# A nanobody against NedR, mutation by mutation

The starting design is a nanobody (VHH) that sits across a helical face of NedR, a putative transcriptional regulatory protein from an unclassified Arthrobacter. The structures and binding changes described here all come from computation, not measurement.

Target: MDVRQALESGLIGSSMDVMTAEQLALIEEAVKRMEELAASGENFVAADAEFHRRLFEPLNNELLINLMGVFWKVYRKIHVEIGSDNEDLVATAAMHRSIYTAVATGDKLAAAELLNRHFDGIRRRISEAVAV

Starting nanobody: QVQLQESGGGLVQPGGSLRLSCAASGTISKYDAMGWYRQAPGKERELVASILSPTVIIYAESVEGRFTISRDNVKNTLYLQMNSLKPEDTAMYYCRDEIDDSWGQGTQVTVSS

Predicted complex (target, then binder):
Amino acid sequence: MDVRQALESGLIGSSMDVMTAEQLALIEEAVKRMEELAASGENFVAADAEFHRRLFEPLNNELLINLMGVFWKVYRKIHVEIGSDNEDLVATAAMHRSIYTAVATGDKLAAAELLNRHFDGIRRRISEAVAV
Amino acid sequence: QVQLQESGGGLVQPGGSLRLSCAASGTISKYDAMGWYRQAPGKERELVASILSPTVIIYAESVEGRFTISRDNVKNTLYLQMNSLKPEDTAMYYCRDEIDDSWGQGTQVTVSS
Repeated sequence: MDVRQALESGLIGSSMDVMTAEQLALIEEAVKRMEELAASGENFVAADAEFHRRLFEPLNNELLINLMGVFWKVYRKIHVEIGSDNEDLVATAAMHRSIYTAVATGDKLAAAELLNRHFDGIRRRISEAVAV
Repeated sequence: QVQLQESGGGLVQPGGSLRLSCAASGTISKYDAMGWYRQAPGKERELVASILSPTVIIYAESVEGRFTISRDNVKNTLYLQMNSLKPEDTAMYYCRDEIDDSWGQGTQVTVSS
């Protein structure tokens, strides 16, 4: 988790420098899907994976995307085993919307900080699952 | 660390209106989504409305068209305008910073004839 956090928060500014409007729209599509599924109480594992992949696709780095795919598989297993309640789904979708908004605004420091807060929340949920 | 405080609750007749306020003790990031939740006795807490961005707002179906969420970033205040209130809207209403996972202590809304 620390490696993924460092990669995403460290590279988001560089990705934003080369991001096209079309790429930004695809990122929002993933967020909208998360919001729709959260509103109906359904998980959004696939949309979450697409959000993070699309955030860094502008860098055009296959190794980075493959590494993120590995980290995503670990997260997906833990998320499915913990389950989700409606408040967690809404808050998680809101976190992704906030990251997107910072990216769309061109606010690199906020985007990196929000990604860090996102990973801190994931780390907390993993810690709680292991303690059971 | 920002603290949230709700106000504006009270007793109102069916069909009446109330405006809830949620004041923050400090600056809330413009990127933090803010929301209102409610919990009726014996029920789980549920979403009422959330502002995810300046252009994206989610309402529960049960309140859509009757309630309006808004925020004033200068005053660090979140609002919920509740019109056409029904007995089923009776609940404790909570303000939440969706990103920070901070909650207020709640304000009671009671709708009864």

Numbering is sequential along each chain, with no antibody scheme. In CDR1, Y31 lies among the target's T101, A102, D107, A110 and L114. CDR2 leans on the target's E35, A94 and R97, and CDR3 covers its A94, M95 and S98. The nanobody's D32 and D100 both form salt bridges with target R117, while its framework meets target E87.

Mutations are always in the nanobody, and each variant is compared with the baseline, the best design so far.

## CDR2 and its neighbors

The first variant is L52E+S53G+I99T. L52 packs against the target's E35, A94 and R97, S53 against R97, and I99 against A94, M95 and S98. The combination is expected to weaken binding greatly. No reliable pose emerges. Losing hydrophobic surface and putting an acid near target E35 could both hurt, but their effects can't be separated.

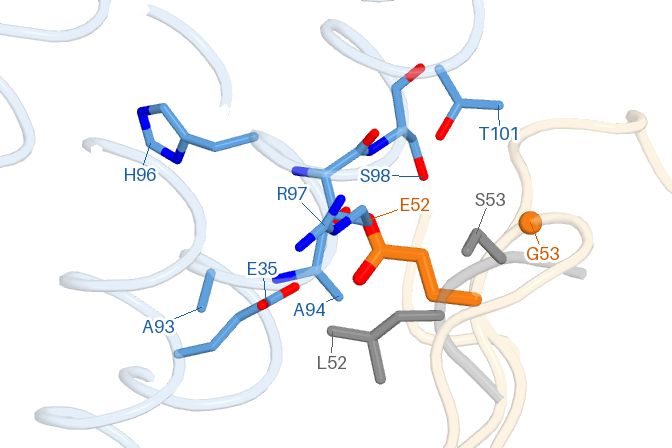
L52E and S53G laid onto the earlier pose near target E35, A94 and R97, with old side chains gray, new ones orange and target residues blue. Dashes in these pictures mark polar contacts in a single prediction; the text counts only contacts that most of the models share.

Consider D32N, which neutralizes an aspartate paired with target R117. It tends to improve predicted binding and becomes the baseline. N32 only grazes target S98, while the nanobody's I58 gains contact with target A39. The salt bridge is evidently dispensable, though the local contacts don't explain the gain.

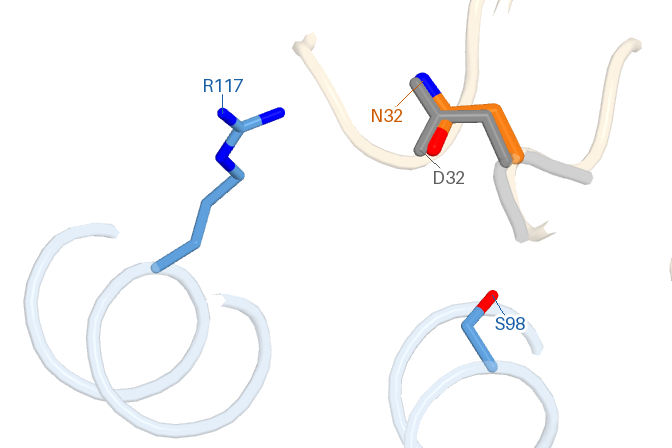
D32N with target S98 and R117.

V56T alters a valine that just brushes the target's E35 and R97. Applied to this binder, it yields predicted binding about equal to the baseline's and is not kept. T56 rests against E35. Threonine and valine are similar in shape, which probably makes the exchange easy here.

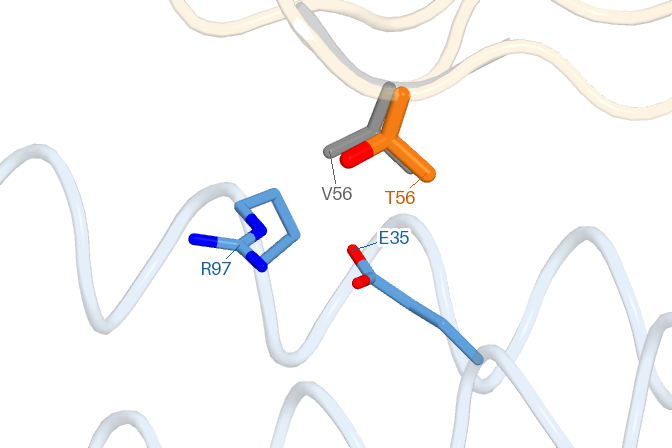
V56T with target E35 and R97.

In L52H+I58K+D100E, the outgoing leucine touches target E35 and A94, the isoleucine touches A39, and the aspartate pairs with R117. The set renders the binder much less potent in the prediction, with no dependable pose. Histidine and lysine may be poor partners for the target's alanines, although the longer acid could also contribute.

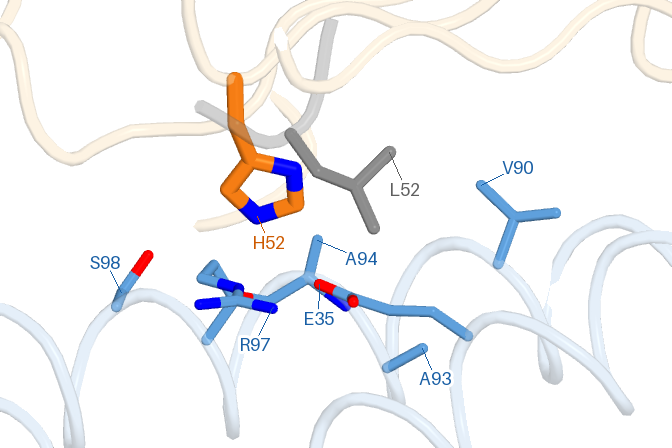
L52H laid onto the earlier pose near target E35, A94 and R97.

## CDR1 and the adjoining loops

Next is Y31I+L52N+D100V. Y31 packs into the target patch formed by T101, A102, D107, A110 and L114, hydrogen bonds to D107, and makes a backbone hydrogen bond with S98. L52 touches target E35 and A94, and D100 pairs with R117. A large loss of binding is expected. The nanobody has no convincing placement, perhaps because contacts in all three loops are disturbed at once.

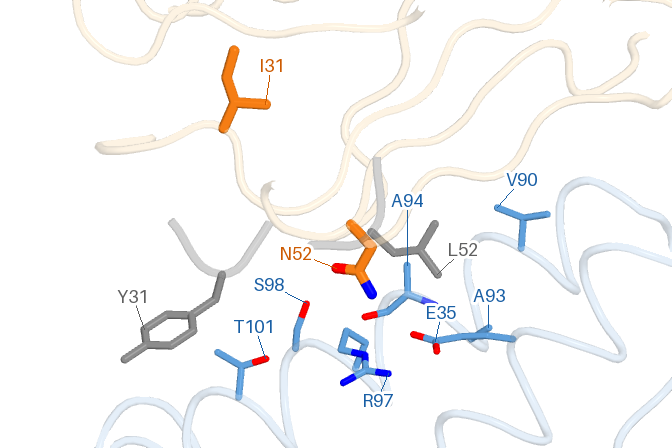
Y31I and L52N laid onto the earlier pose near target E35, A94, S98 and T101.

Take N32Y, which replaces an asparagine in marginal contact with target S98. It tends to leave predicted binding alone, so N32 stays. The tyrosine finds no lasting partner on the target, suggesting that extra bulk here has nothing useful to cover.

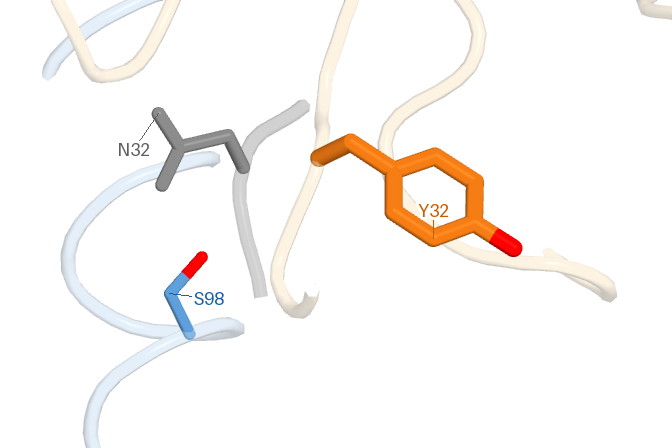
N32Y with target S98.

S53V replaces a serine lying against target R97. It yields a tighter binder in the model and joins D32N in the baseline. V53 packs against the target's R97, S98 and T101 and gains a backbone hydrogen bond with T101. A small, branched hydrophobe likely fits the helix surface, including the nonpolar stem of the arginine, better than serine does.

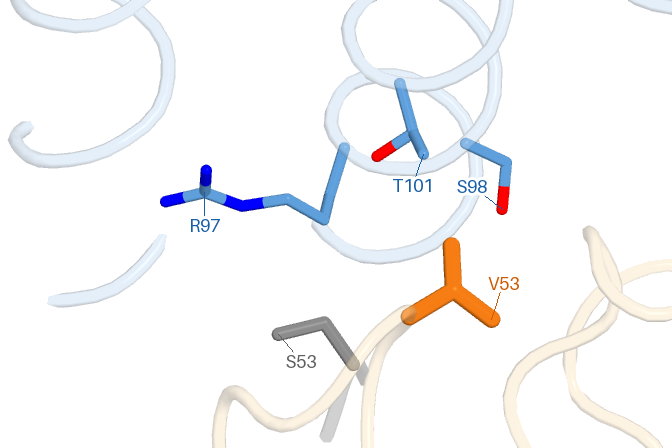
S53V with target R97, S98 and T101.

Y31W+E98Q+I99T changes CDR1 and CDR3 together. Y31 occupies its usual patch, now also hydrogen bonding to target T105. The nanobody's E98 touches target A94, and I99 touches A94 and M95. These mutations render the binder far less potent by prediction, and no trustworthy pose remains. Tryptophan may be too large, or threonine too polar, but this variant can't tell us which.

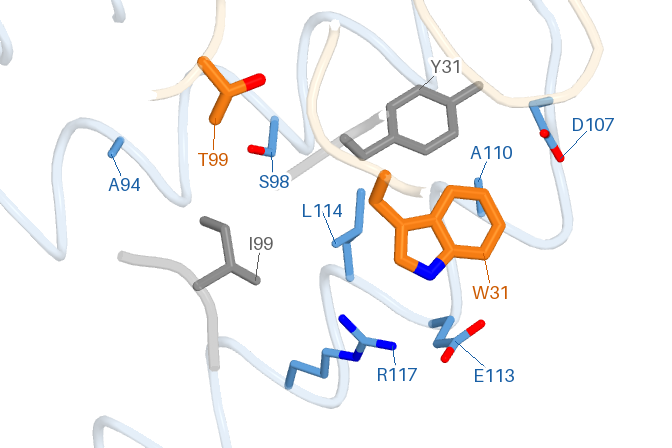
Y31W and I99T with target A94, S98, D107, L114 and R117.

Y31D changes only that tyrosine, with its packing between target T101 and L114 and its hydrogen bonds to S98, T105 and D107. It is expected to weaken binding severely. The model no longer settles on a pose. Aspartate gives up the ring and brings a negative charge near target D107, so the likely lesson is that Y31 anchors the interface.

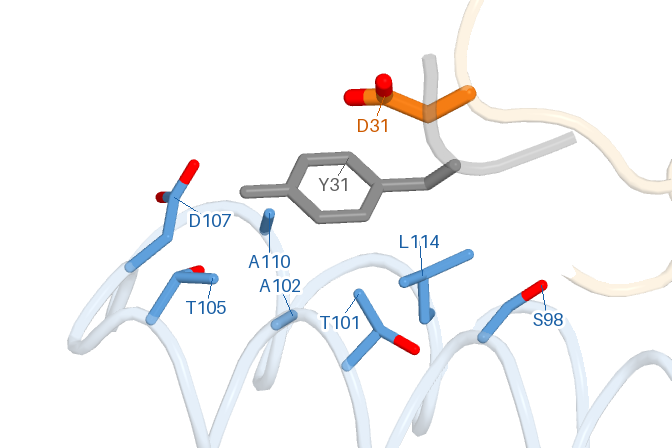
Y31D laid onto the earlier pose near target T101, A102, D107, A110 and L114.

## Where the loops meet the helix around A94

Consider P54R, at a proline that only skims target T101. It tends to worsen predicted binding sharply, leaving no credible pose. So light a contact doesn't account for the loss. Proline may hold CDR2 in shape, or arginine may be unwelcome near target R97.

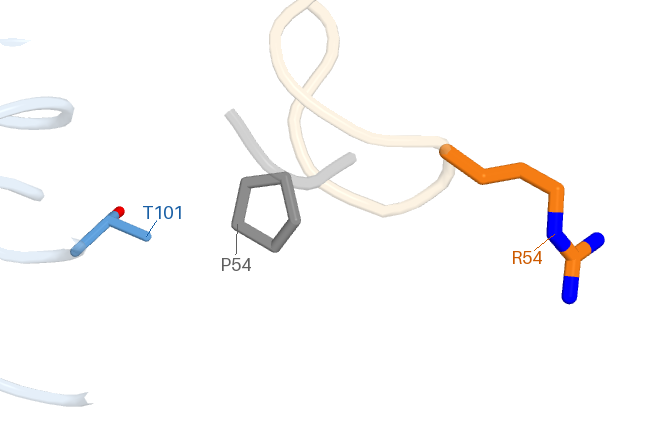
P54R laid onto the earlier pose beside target T101.

In V53S+I57T+D100Y, V53 starts out against target R97, S98 and T101, I57 has no persistent contact, and D100 pairs with R117. Applied together, the mutations yield a much looser predicted binder. S53 keeps only R97. Y100 packs against R117 and makes a backbone hydrogen bond with it, as a bond of the same kind appears between I99 and R117. The nanobody's A33 gains target A94, while T57 stays out of contact. Undoing S53V plausibly costs something, but I57T and D100Y aren't tested separately.

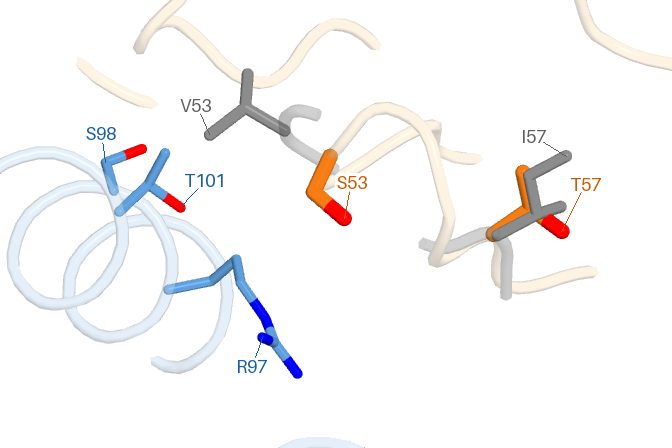
V53S and I57T with target R97, S98 and T101.

A33I enlarges an alanine that lightly touches the target's A94 and S98. It renders the binder much less potent in the model, with no well-defined pose. There is probably too little room for a branched side chain this close to the helix.

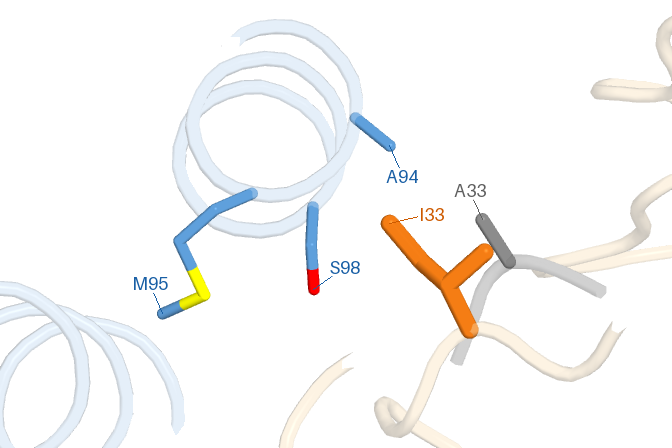
A33I with target A94, M95 and S98.

## CDR3 and CDR2 near V90

In N32D+E98L+D100Y, the outgoing N32 has no stable contact, E98 touches target A94, and D100 pairs with R117. The combination is expected to improve binding, and all three mutations carry forward.

L98 covers the target's V90, A91 and A94, a nonpolar patch that should suit leucine better than glutamate. Y100 again lies against R117 with a backbone hydrogen bond, while the restored D32 makes no steady contact. The nanobody's Y37 and R45 leave target E87, and Y37 hydrogen bonds to D88 instead. V56 gains target E35 and I58 gains V90, while V53 loses S98. E98L is an appealing explanation, but the credit belongs to the set, and D100Y has also appeared in a much weaker predicted binder.

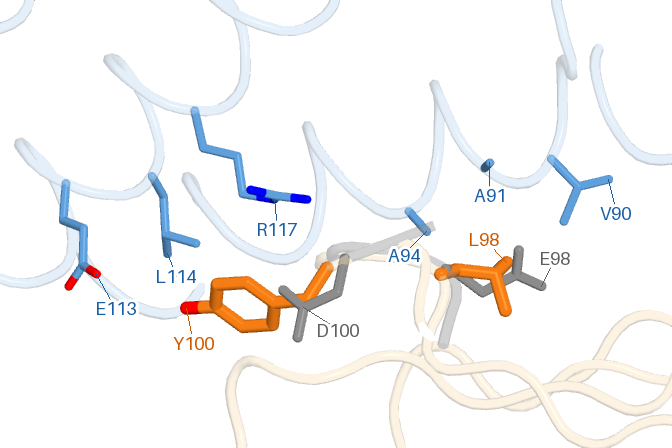
E98L and D100Y with target V90, A91, A94 and R117.

Now take L52W+V56H+I58M. L52 touches target E35, A94 and R97, V56 touches E35, and I58 touches A39 and V90. This set tends to worsen predicted binding considerably. W52 keeps E35 and A94 and reaches V90 and A93, but loses R97, as does V53. H56 keeps E35, and M58 keeps only A39. The larger ring may push CDR2 off R97, though no single mutation can be blamed.

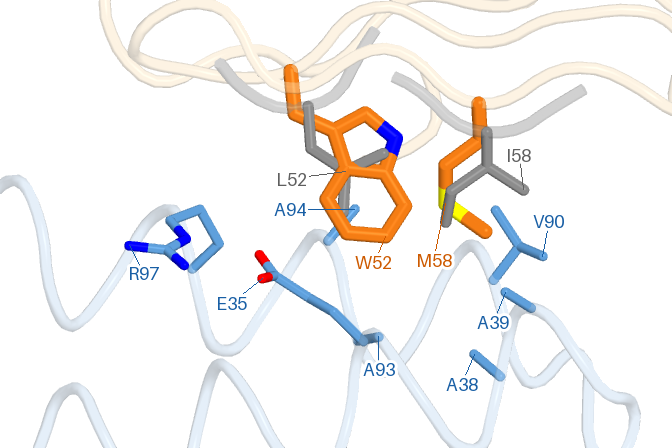
L52W and I58M with target E35, A39, V90, A93, A94 and R97.

L98V shortens the leucine lying over target V90, A91 and A94. Applied to the baseline, it yields a far looser binder by prediction, with no reliable pose. Valine is shorter and branches nearer the backbone, so it may fit badly here. Glutamate supports a pose in earlier designs, which suggests that shape and reach matter as well as hydrophobicity.

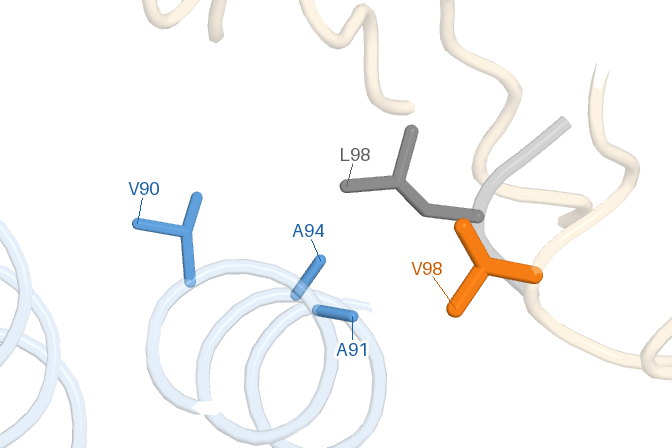
L98V with target V90, A91 and A94.

## The whole interface

The best design is the baseline reached with N32D+E98L+D100Y. Position 32 is back to aspartate, so the net change is S53V+E98L+D100Y. It is predicted to bind far better than the start, with a confidently modelled interface.

Final nanobody: QVQLQESGGGLVQPGGSLRLSCAASGTISKYDAMGWYRQAPGKERELVASILVPTVIIYAESVEGRFTISRDNVKNTLYLQMNSLKPEDTAMYYCRDLIYDSWGQGTQVTVSS

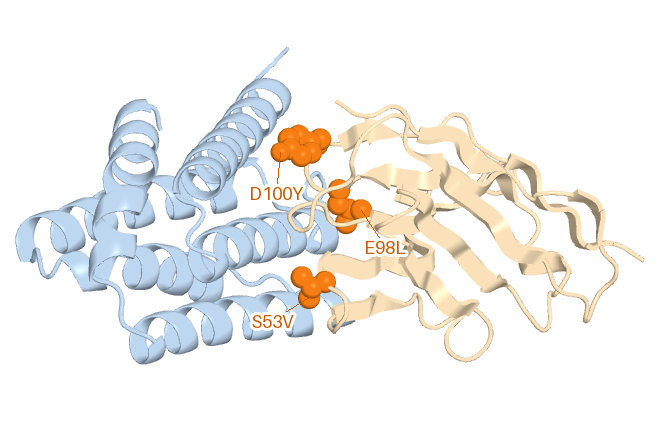
The final complex, with the target pale blue, the nanobody pale orange and side chains that differ from the start as orange spheres.

The predictions favor a tyrosine at nanobody position 31, packed between target T101 and L114 and hydrogen bonded to D107. They also favor moderate-sized hydrophobes along the target's helices: V53 on R97, L98 on V90, A91 and A94, and I99 on A94, M95 and S98, with L52 and I58 reaching toward E35 and A39. Support for L52, I58 and I99 is less direct, since they change only in combinations. At the edges, the nanobody's Y100 meets target R117, and its Y37 and R96 make polar contacts with target D88.

Positions 32 and 56 tolerate some change, and the best design needs no salt bridge to target R117. The predictions argue against an acid at 31, extra bulk at 33, arginine in place of P54 and valine at 98, and they give no support to making the hydrophobic contacts at 52, 58 or 99 more polar.